The target is a Zn-ribbon domain-containing OB-fold protein from a Chloroflexota bacterium: MENYSMNSNDFFKALEDGALIGSRCLDCGTMAVPQRQICSKCLSSKSKIVHYSGNGSLSAFTVISVPSMWMSEVGYNGKNPYCVGVVALDEGPKISAQILDMDISMPENIQIGTKLTMTTVSHGEDGNRKIHLAFKPV

The starting design is an 82-residue minibinder: QEFELYIYDDDAWLNQGQAADPDEQEIVDLIKSSKDLRQALKSGSSENAIFKSESGRLYSASVEKIRDKDGKPIYKIRFREN

Predicted complex (target, then binder):
């Protein structure tokens, strides 16, 4: 298991390794994602890296699309909807990420509590990959 | 139900105090946590933004770019329960 630091780049390094990391405060036990050196609850600087399973549930979401009539007037030819959700990790912390592989055309049908698992989206060329955390239904 | 929040171009927030409504606080937290969401709201695509809270309630969002008392651009985001 790789040693990861509280440096923000290590969150993304962990994603490249297939891991989702955070931190736990050694003084109050508060867990965070991404990892934080300073505990958000008690302000202790005593935090330790932890690994999360990558599993969770959908706690909240938004679906954003561009109105097609307005887009037609400015030269766009359709909608580009996407979904950002708050994922409640099984271990307790919540994190926002894009939600993939869901039918977002009818948001009223998307159920809070939907079981999710982590995935990644990467874009890159020859050594300049950018990796992003995402989630998808189990 | 209906509530509003305000975001500057540089993502600074107007002090809104603490939200009494759990749905409002959840939506605020989601927007604070996602730069992509903030950019999408600011781009004018937010007319079709739908939020669903942990309570299961749906909210429609509207965004208006206005100016604060000093003339600085700011985005007013109003949420209305469907």
């Amino acid at each position: 298991m790789e040693n990861y630091s509280m440096n923000s780049n290590d969150f993304f390094k962990a994603l490249e390794d297939g891991a989702l990391i955070g931190s736990r405060c050694l003084d109050c036990g508060t867990m965070a994602v991404p990892q934080r050196q300073i505990c958000s609850k008690c302000l202790s600087s005593k935090s330790k890296i932890v690994h999360y399973s990558g599993n969770g549930s959908l706690s909240a979401f938004t679906v954003i699309s561009v109105p097609s009539m307005w887009m037609s007037e400015v030269g766009y030819n359709g909608k580009n909807p996407y979904c950002v959700g708050v994922v409640a990790l099984d271990e307790g912390p919540k994190i926002s990420a894009q939600i993939l592989d869901m039918d977002i055309s009818m948001p009223e049908n998307i159920q809070i509590g939907t079981k999710l698992t982590m995935t990644t989206v990467s874009h890159g060329e020859d050594g300049n990959r950018k990796i992003h955390l995402a989630f998808k239904p189990v | 139900q209906e509530f509003e929040l305000y975001i500057y171009d540089d993502d600074a927030w107007l002090n809104q105090g603490q939200a009494a409504d759990p749905d409002e606080q959840e939506i605020v937290d989601l927007i604070k946590s996602s730069k992509d969401l903030r950019q999408a709201l600011k781009s004018g695509s937010s007319e079709n933004a739908i939020f669903k809270s942990e309570s299961g309630r749906l909210y429609s969002a509207s965004v208006e770019k206005i100016r604060d008392k000093d003339g600085k651009p700011i985005y007013k985001i109003r949420f209305r329960e469907n």

The site centres on the target strand from Ser59 to Ile64, together with neighbouring strands and loops. The binder's second strand pairs with it through backbone hydrogen bonds, while two binder helices lay side chains across the adjoining surface. All structures and binding outcomes described here are computed, not measured. Each mutation is made in the best binder so far, called the working design.

The first design changes Ile50 to Val in the pairing strand, where isoleucine makes backbone hydrogen bonds to target Thr62 and Val63 and rests on target Pro107. The predicted consequence for complex formation is negligible. Valine keeps these contacts, suggesting that the extra carbon is dispensable.

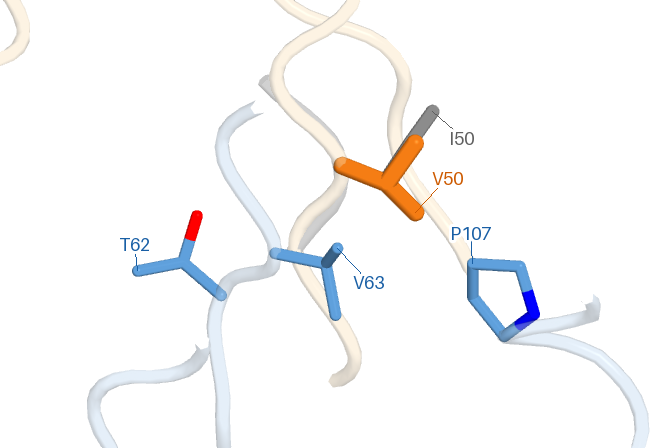
Ile50 to Val, with the old side chain gray, the new one orange, and target Thr62, Val63 and Pro107 blue. In every panel, a dashed line is a polar contact in that particular model; the discussion ignores those that don't recur across predictions.

Glu26 to Met alters a first-helix residue lying against target Ala60. As a result, modelled affinity is neither gained nor lost. Methionine also reaches target Ser59, but binder Ala40 leaves target Ile64, and the changes may offset each other.

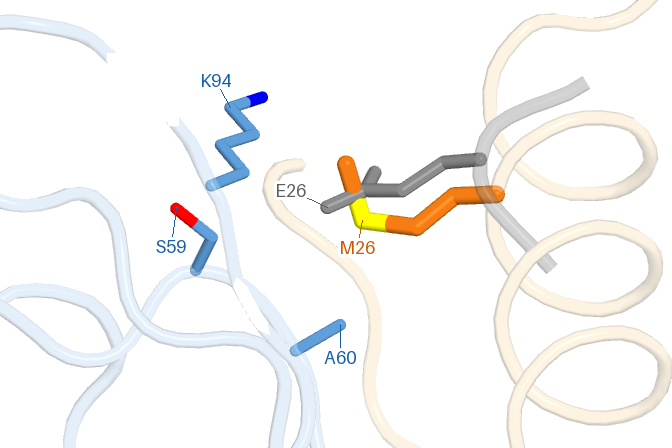
Glu26 to Met near target Ser59, Ala60 and Lys94.

Phe51 to Asp replaces a ring on the pairing strand that contacts target Thr62. According to the model, this likely diminishes binding. No reliable complex emerges, perhaps because a small charged group cannot replace the ring's nonpolar packing.

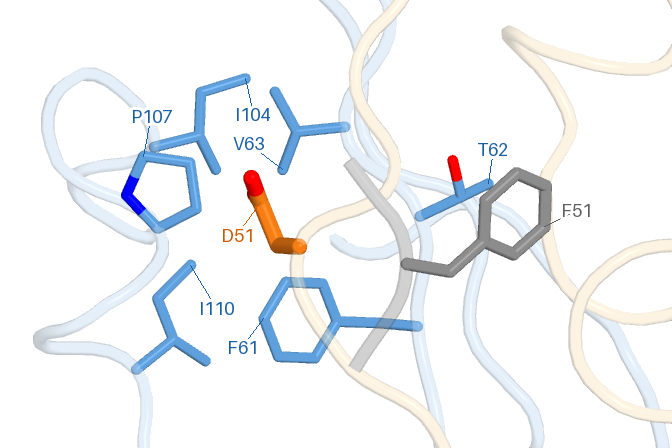
Phe51 to Asp, overlaid on the earlier pose, with target Phe61, Thr62 and Val63.

Ala49 to Leu enlarges a strand residue that grazes target Thr62, Val63 and Ile64. For predicted binding, the mutation is detrimental. The binder's placement becomes uncertain, which suggests too little room for leucine beside the paired strands.

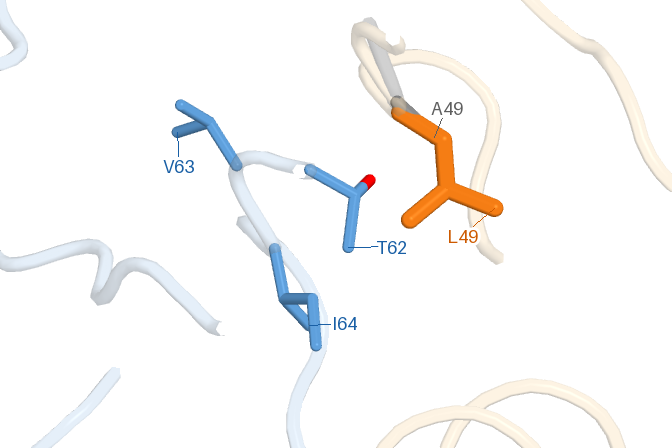
Ala49 to Leu beside target Thr62, Val63 and Ile64.

Ala40 to Tyr puts a ring where the second helix meets target Ile64 and Tyr82. Its computed effect on binding is unfavorable. The model finds no convincing arrangement, possibly because tyrosine holds the helix away from the target.

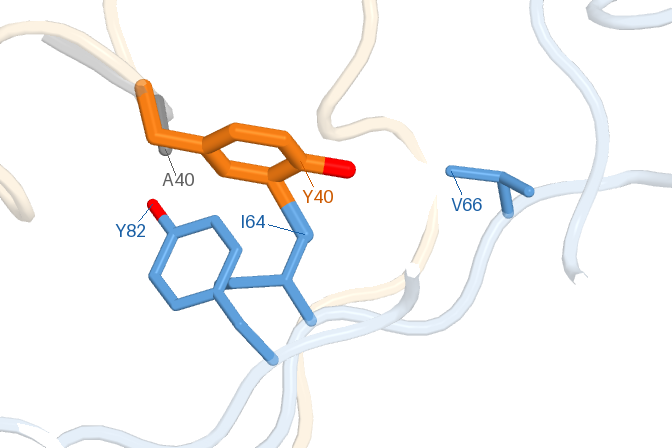
Ala40 to Tyr with target Ile64, Val66 and Tyr82.

Asn48 to Glu replaces a strand residue that hydrogen-bonds to the backbone of target Ser65 and touches target Pro67. The model's verdict is essentially unchanged binding. Glutamate only packs against Ser65, but a new bond from binder Ser43 to the target Pro67 backbone may compensate.

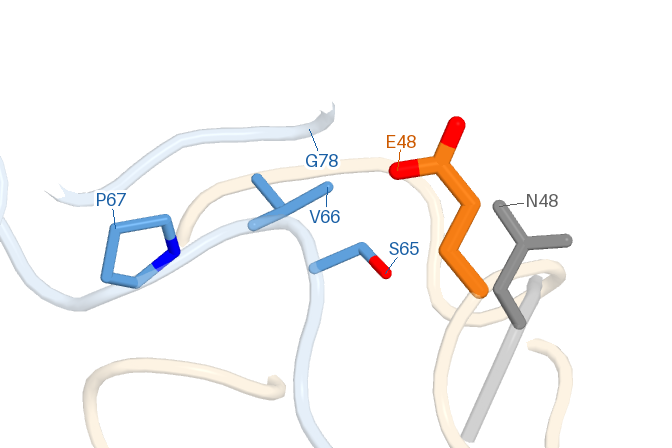
Asn48 to Glu near target Ser65, Val66 and Pro67.

Leu58 to His changes a third-strand residue resting against target Glu108. The predicted consequence for complex formation is a loss. The complex is poorly defined, perhaps because the polar ring packs less well than leucine.

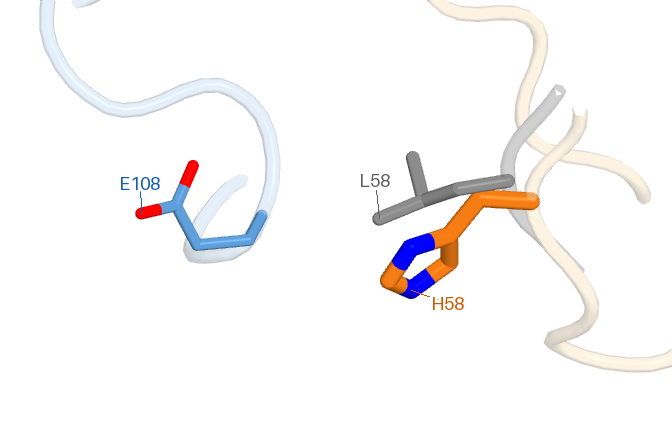
Leu58 to His beside target Glu108.

Leu58 to Trp offers that same Glu108 contact a larger hydrophobic group. As a result, predicted affinity falls. Again no dependable pose appears, and the two substitutions together suggest that leucine's aliphatic shape fits better than a ring.

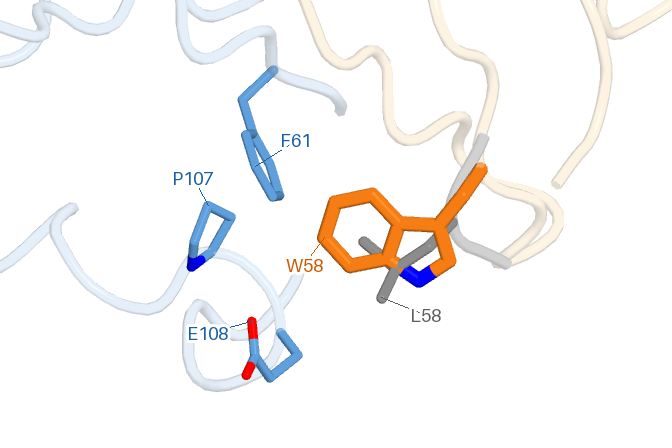
Leu58 to Trp with target Phe61, Pro107 and Glu108.

Ser53 to Lys lengthens a pairing-strand residue that only brushes target Ser59, Ala60 and Ile112. The model indicates that binding likely weakens. It cannot place the binder with confidence, and either length or charge could be responsible.

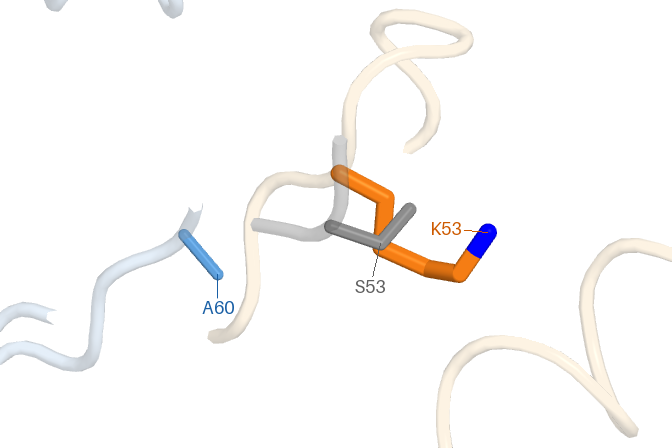
Ser53 to Lys beside target Ala60.

Ser53 to Trp puts a bulky, uncharged group at the same lightly contacting position. As far as modelled binding goes, this is detrimental. The docking is again uncertain, pointing to size as a problem shared with lysine.

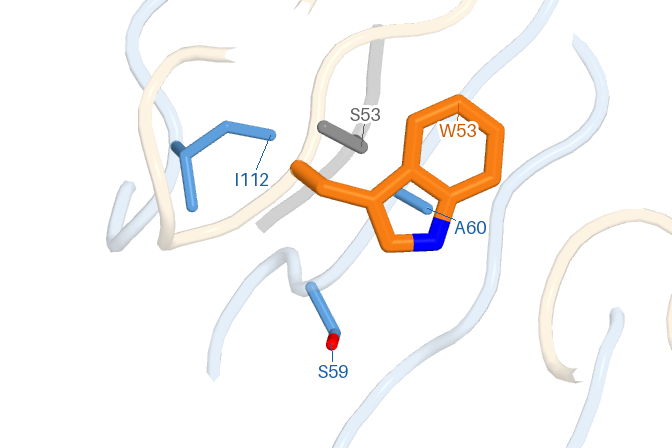
Ser53 to Trp with target Ser59, Ala60 and Ile112.

Ser53 to Val gives this position beside target Ala60 a compact, branched side chain. Its predicted effect on binding is strongly favorable, and this becomes the working design. Valine itself still hardly touches the target. Elsewhere, binder Asp36 gains hydrogen bonds to target Ser68 and Tyr82, and binder Ala40 shifts from target Ile64 and Tyr82 to Pro67. Direct contacts at position 53 do not explain the gain, but β-branched residues favor strands, so valine may steady the pairing without crowding it.

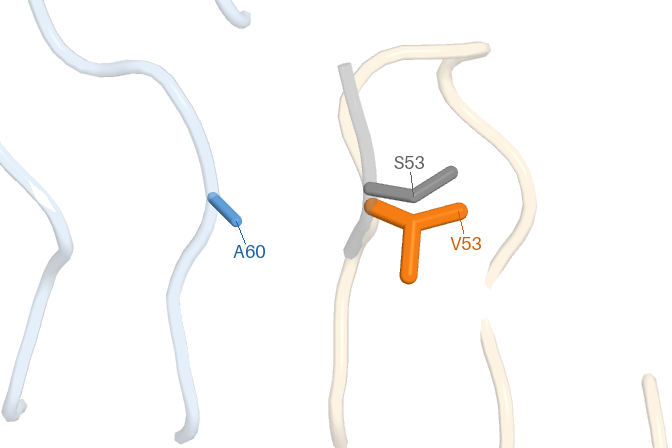
Ser53 to Val beside target Ala60.

Glu26 to Lys reverses the charge of a residue that now only skims target Ser59 and Ala60. The computed verdict is greatly reduced binding, with no well-defined complex. Since neutral methionine is tolerated in the starting design, the added positive charge is the likelier cause, perhaps through repulsion from target Lys94.

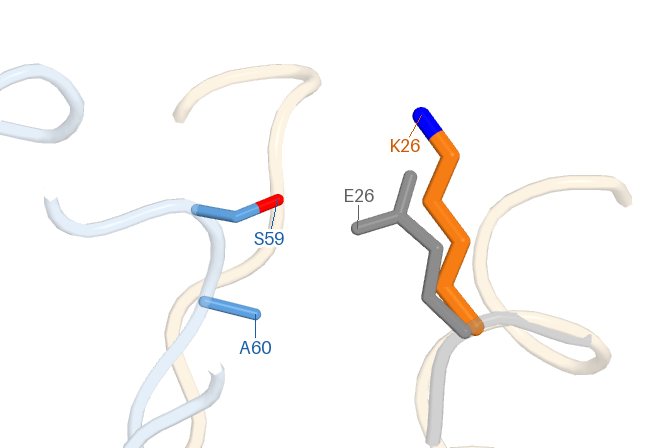
Glu26 to Lys near target Ser59 and Ala60.

Gly56 to Trp adds bulk to the third strand, where glycine scarcely reaches target Ile112. The expected consequence for complex formation is a large loss. No trustworthy pose remains; tryptophan may collide with the target or disturb a backbone shape that needs glycine.

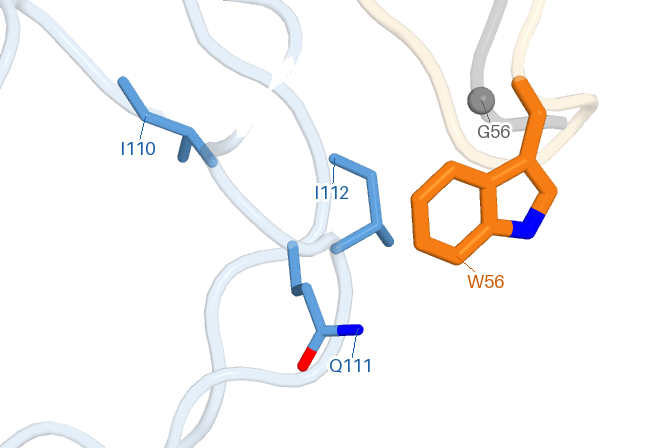
Gly56 to Trp with target Ile110, Gln111 and Ile112.

Asp36 to Ile replaces a second-helix carboxylate that hydrogen-bonds to target Ser68, Trp70 and Tyr82. As a result, modelled affinity drops. Isoleucine retains only the packing against Tyr82. Binder Ala40, Leu41 and Ala49 settle onto target Ile64, but this apparently does not repay the lost bonds.

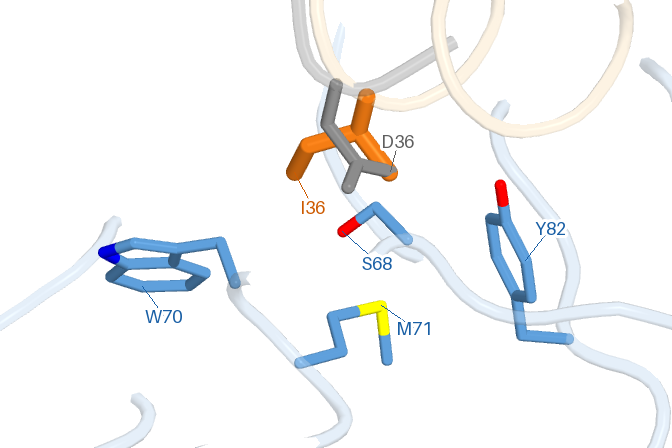
Asp36 to Ile among target Ser68, Trp70 and Tyr82.

Leu30 to Phe enlarges a first-helix residue seated on target Phe61, Thr62 and Val86. For predicted binding the mutation is beneficial, and it joins Val53 in the working design. The ring keeps those contacts and adds target Ala60, Val84 and Gly85, while binder Ala40 regains target Ile64. A broad, flat side chain probably covers this largely nonpolar patch of sheet more fully.

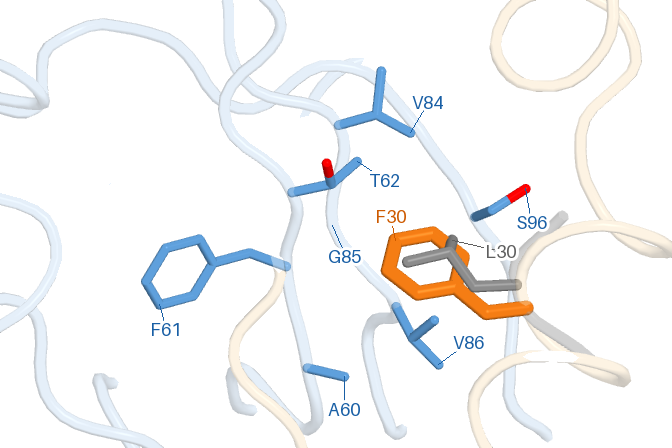
Leu30 to Phe with target Ala60, Phe61, Thr62, Val84, Gly85 and Val86.

Gly44 to Glu alters a loop residue in marginal contact with target Val66. Its computed effect on binding is about nil. Glutamate finds no lasting partner and probably faces solvent; a new backbone bond between binder Asn48 and target Val66 brings no evident benefit.

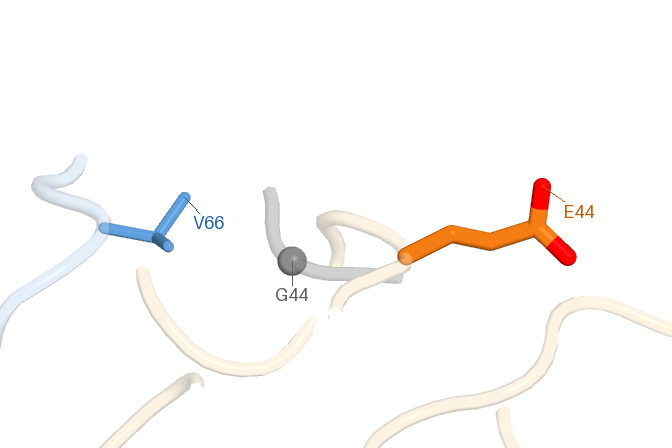
Gly44 to Glu near target Val66.

Asp10 to Asn neutralizes a loop residue with no persistent target contact. The model's verdict is little change in binding. Asparagine also stays clear of the target, which probably explains the indifference.

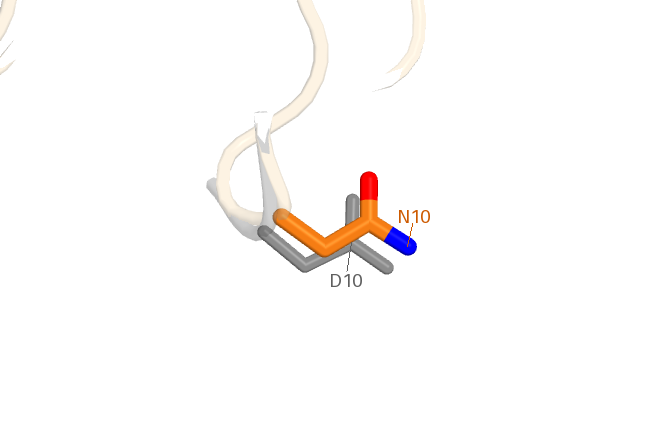
Asp10 to Asn, with no target residue near enough to draw.

Ser34 to Gln extends a residue in the loop between the helices that lightly touches target Val84 and Ser96. According to the model, binding likely diminishes sharply. Glutamine packs against both, but binder Ser33 loses its backbone bond to target Ser96, and binder Asp36 and Ala40 lose packing against target Tyr82 and Ser68, respectively. The longer side chain seems to gain its contacts by displacing its neighbours.

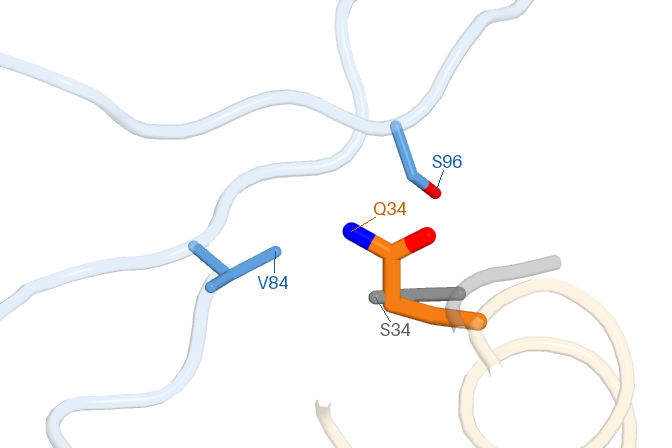
Ser34 to Gln beside target Val84 and Ser96.

The best design overall carries Ser53 to Val and Leu30 to Phe and is predicted to bind far better than the start: QEFELYIYDDDAWLNQGQAADPDEQEIVDFIKSSKDLRQALKSGSSENAIFKVESGRLYSASVEKIRDKDGKPIYKIRFREN

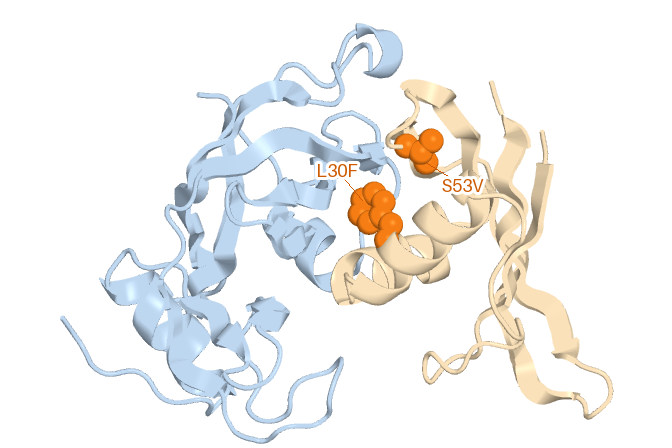
The whole final complex, with the target pale blue, the binder pale orange, and the mutated side chains Phe30 and Val53 as orange spheres.

The predictions favor a binder that pairs a strand with the target, with binder Asn48, Ile50 and Lys52 bonding backbone to backbone with target Ser65, Val63 and Phe61. Around this pairing, they prefer a small residue at binder position 49, the ring of Phe51, isoleucine or valine at 50, compact valine at 53 and leucine at 58. Binder Glu54 adds a salt bridge to target Lys94, although its importance is untested. On the binder's helices, they favor an aromatic ring at 30, a hydrogen-bonding aspartate at 36 and a small side chain at 40.

They disfavor added bulk at binder positions 34, 40, 49 and 56, long or large side chains at 53, rings at 58, aspartate at 51 and lysine at 26. Light contact with this target does not imply spare room, and the modelled gains come from modest enlargements that leave the strand pairing intact.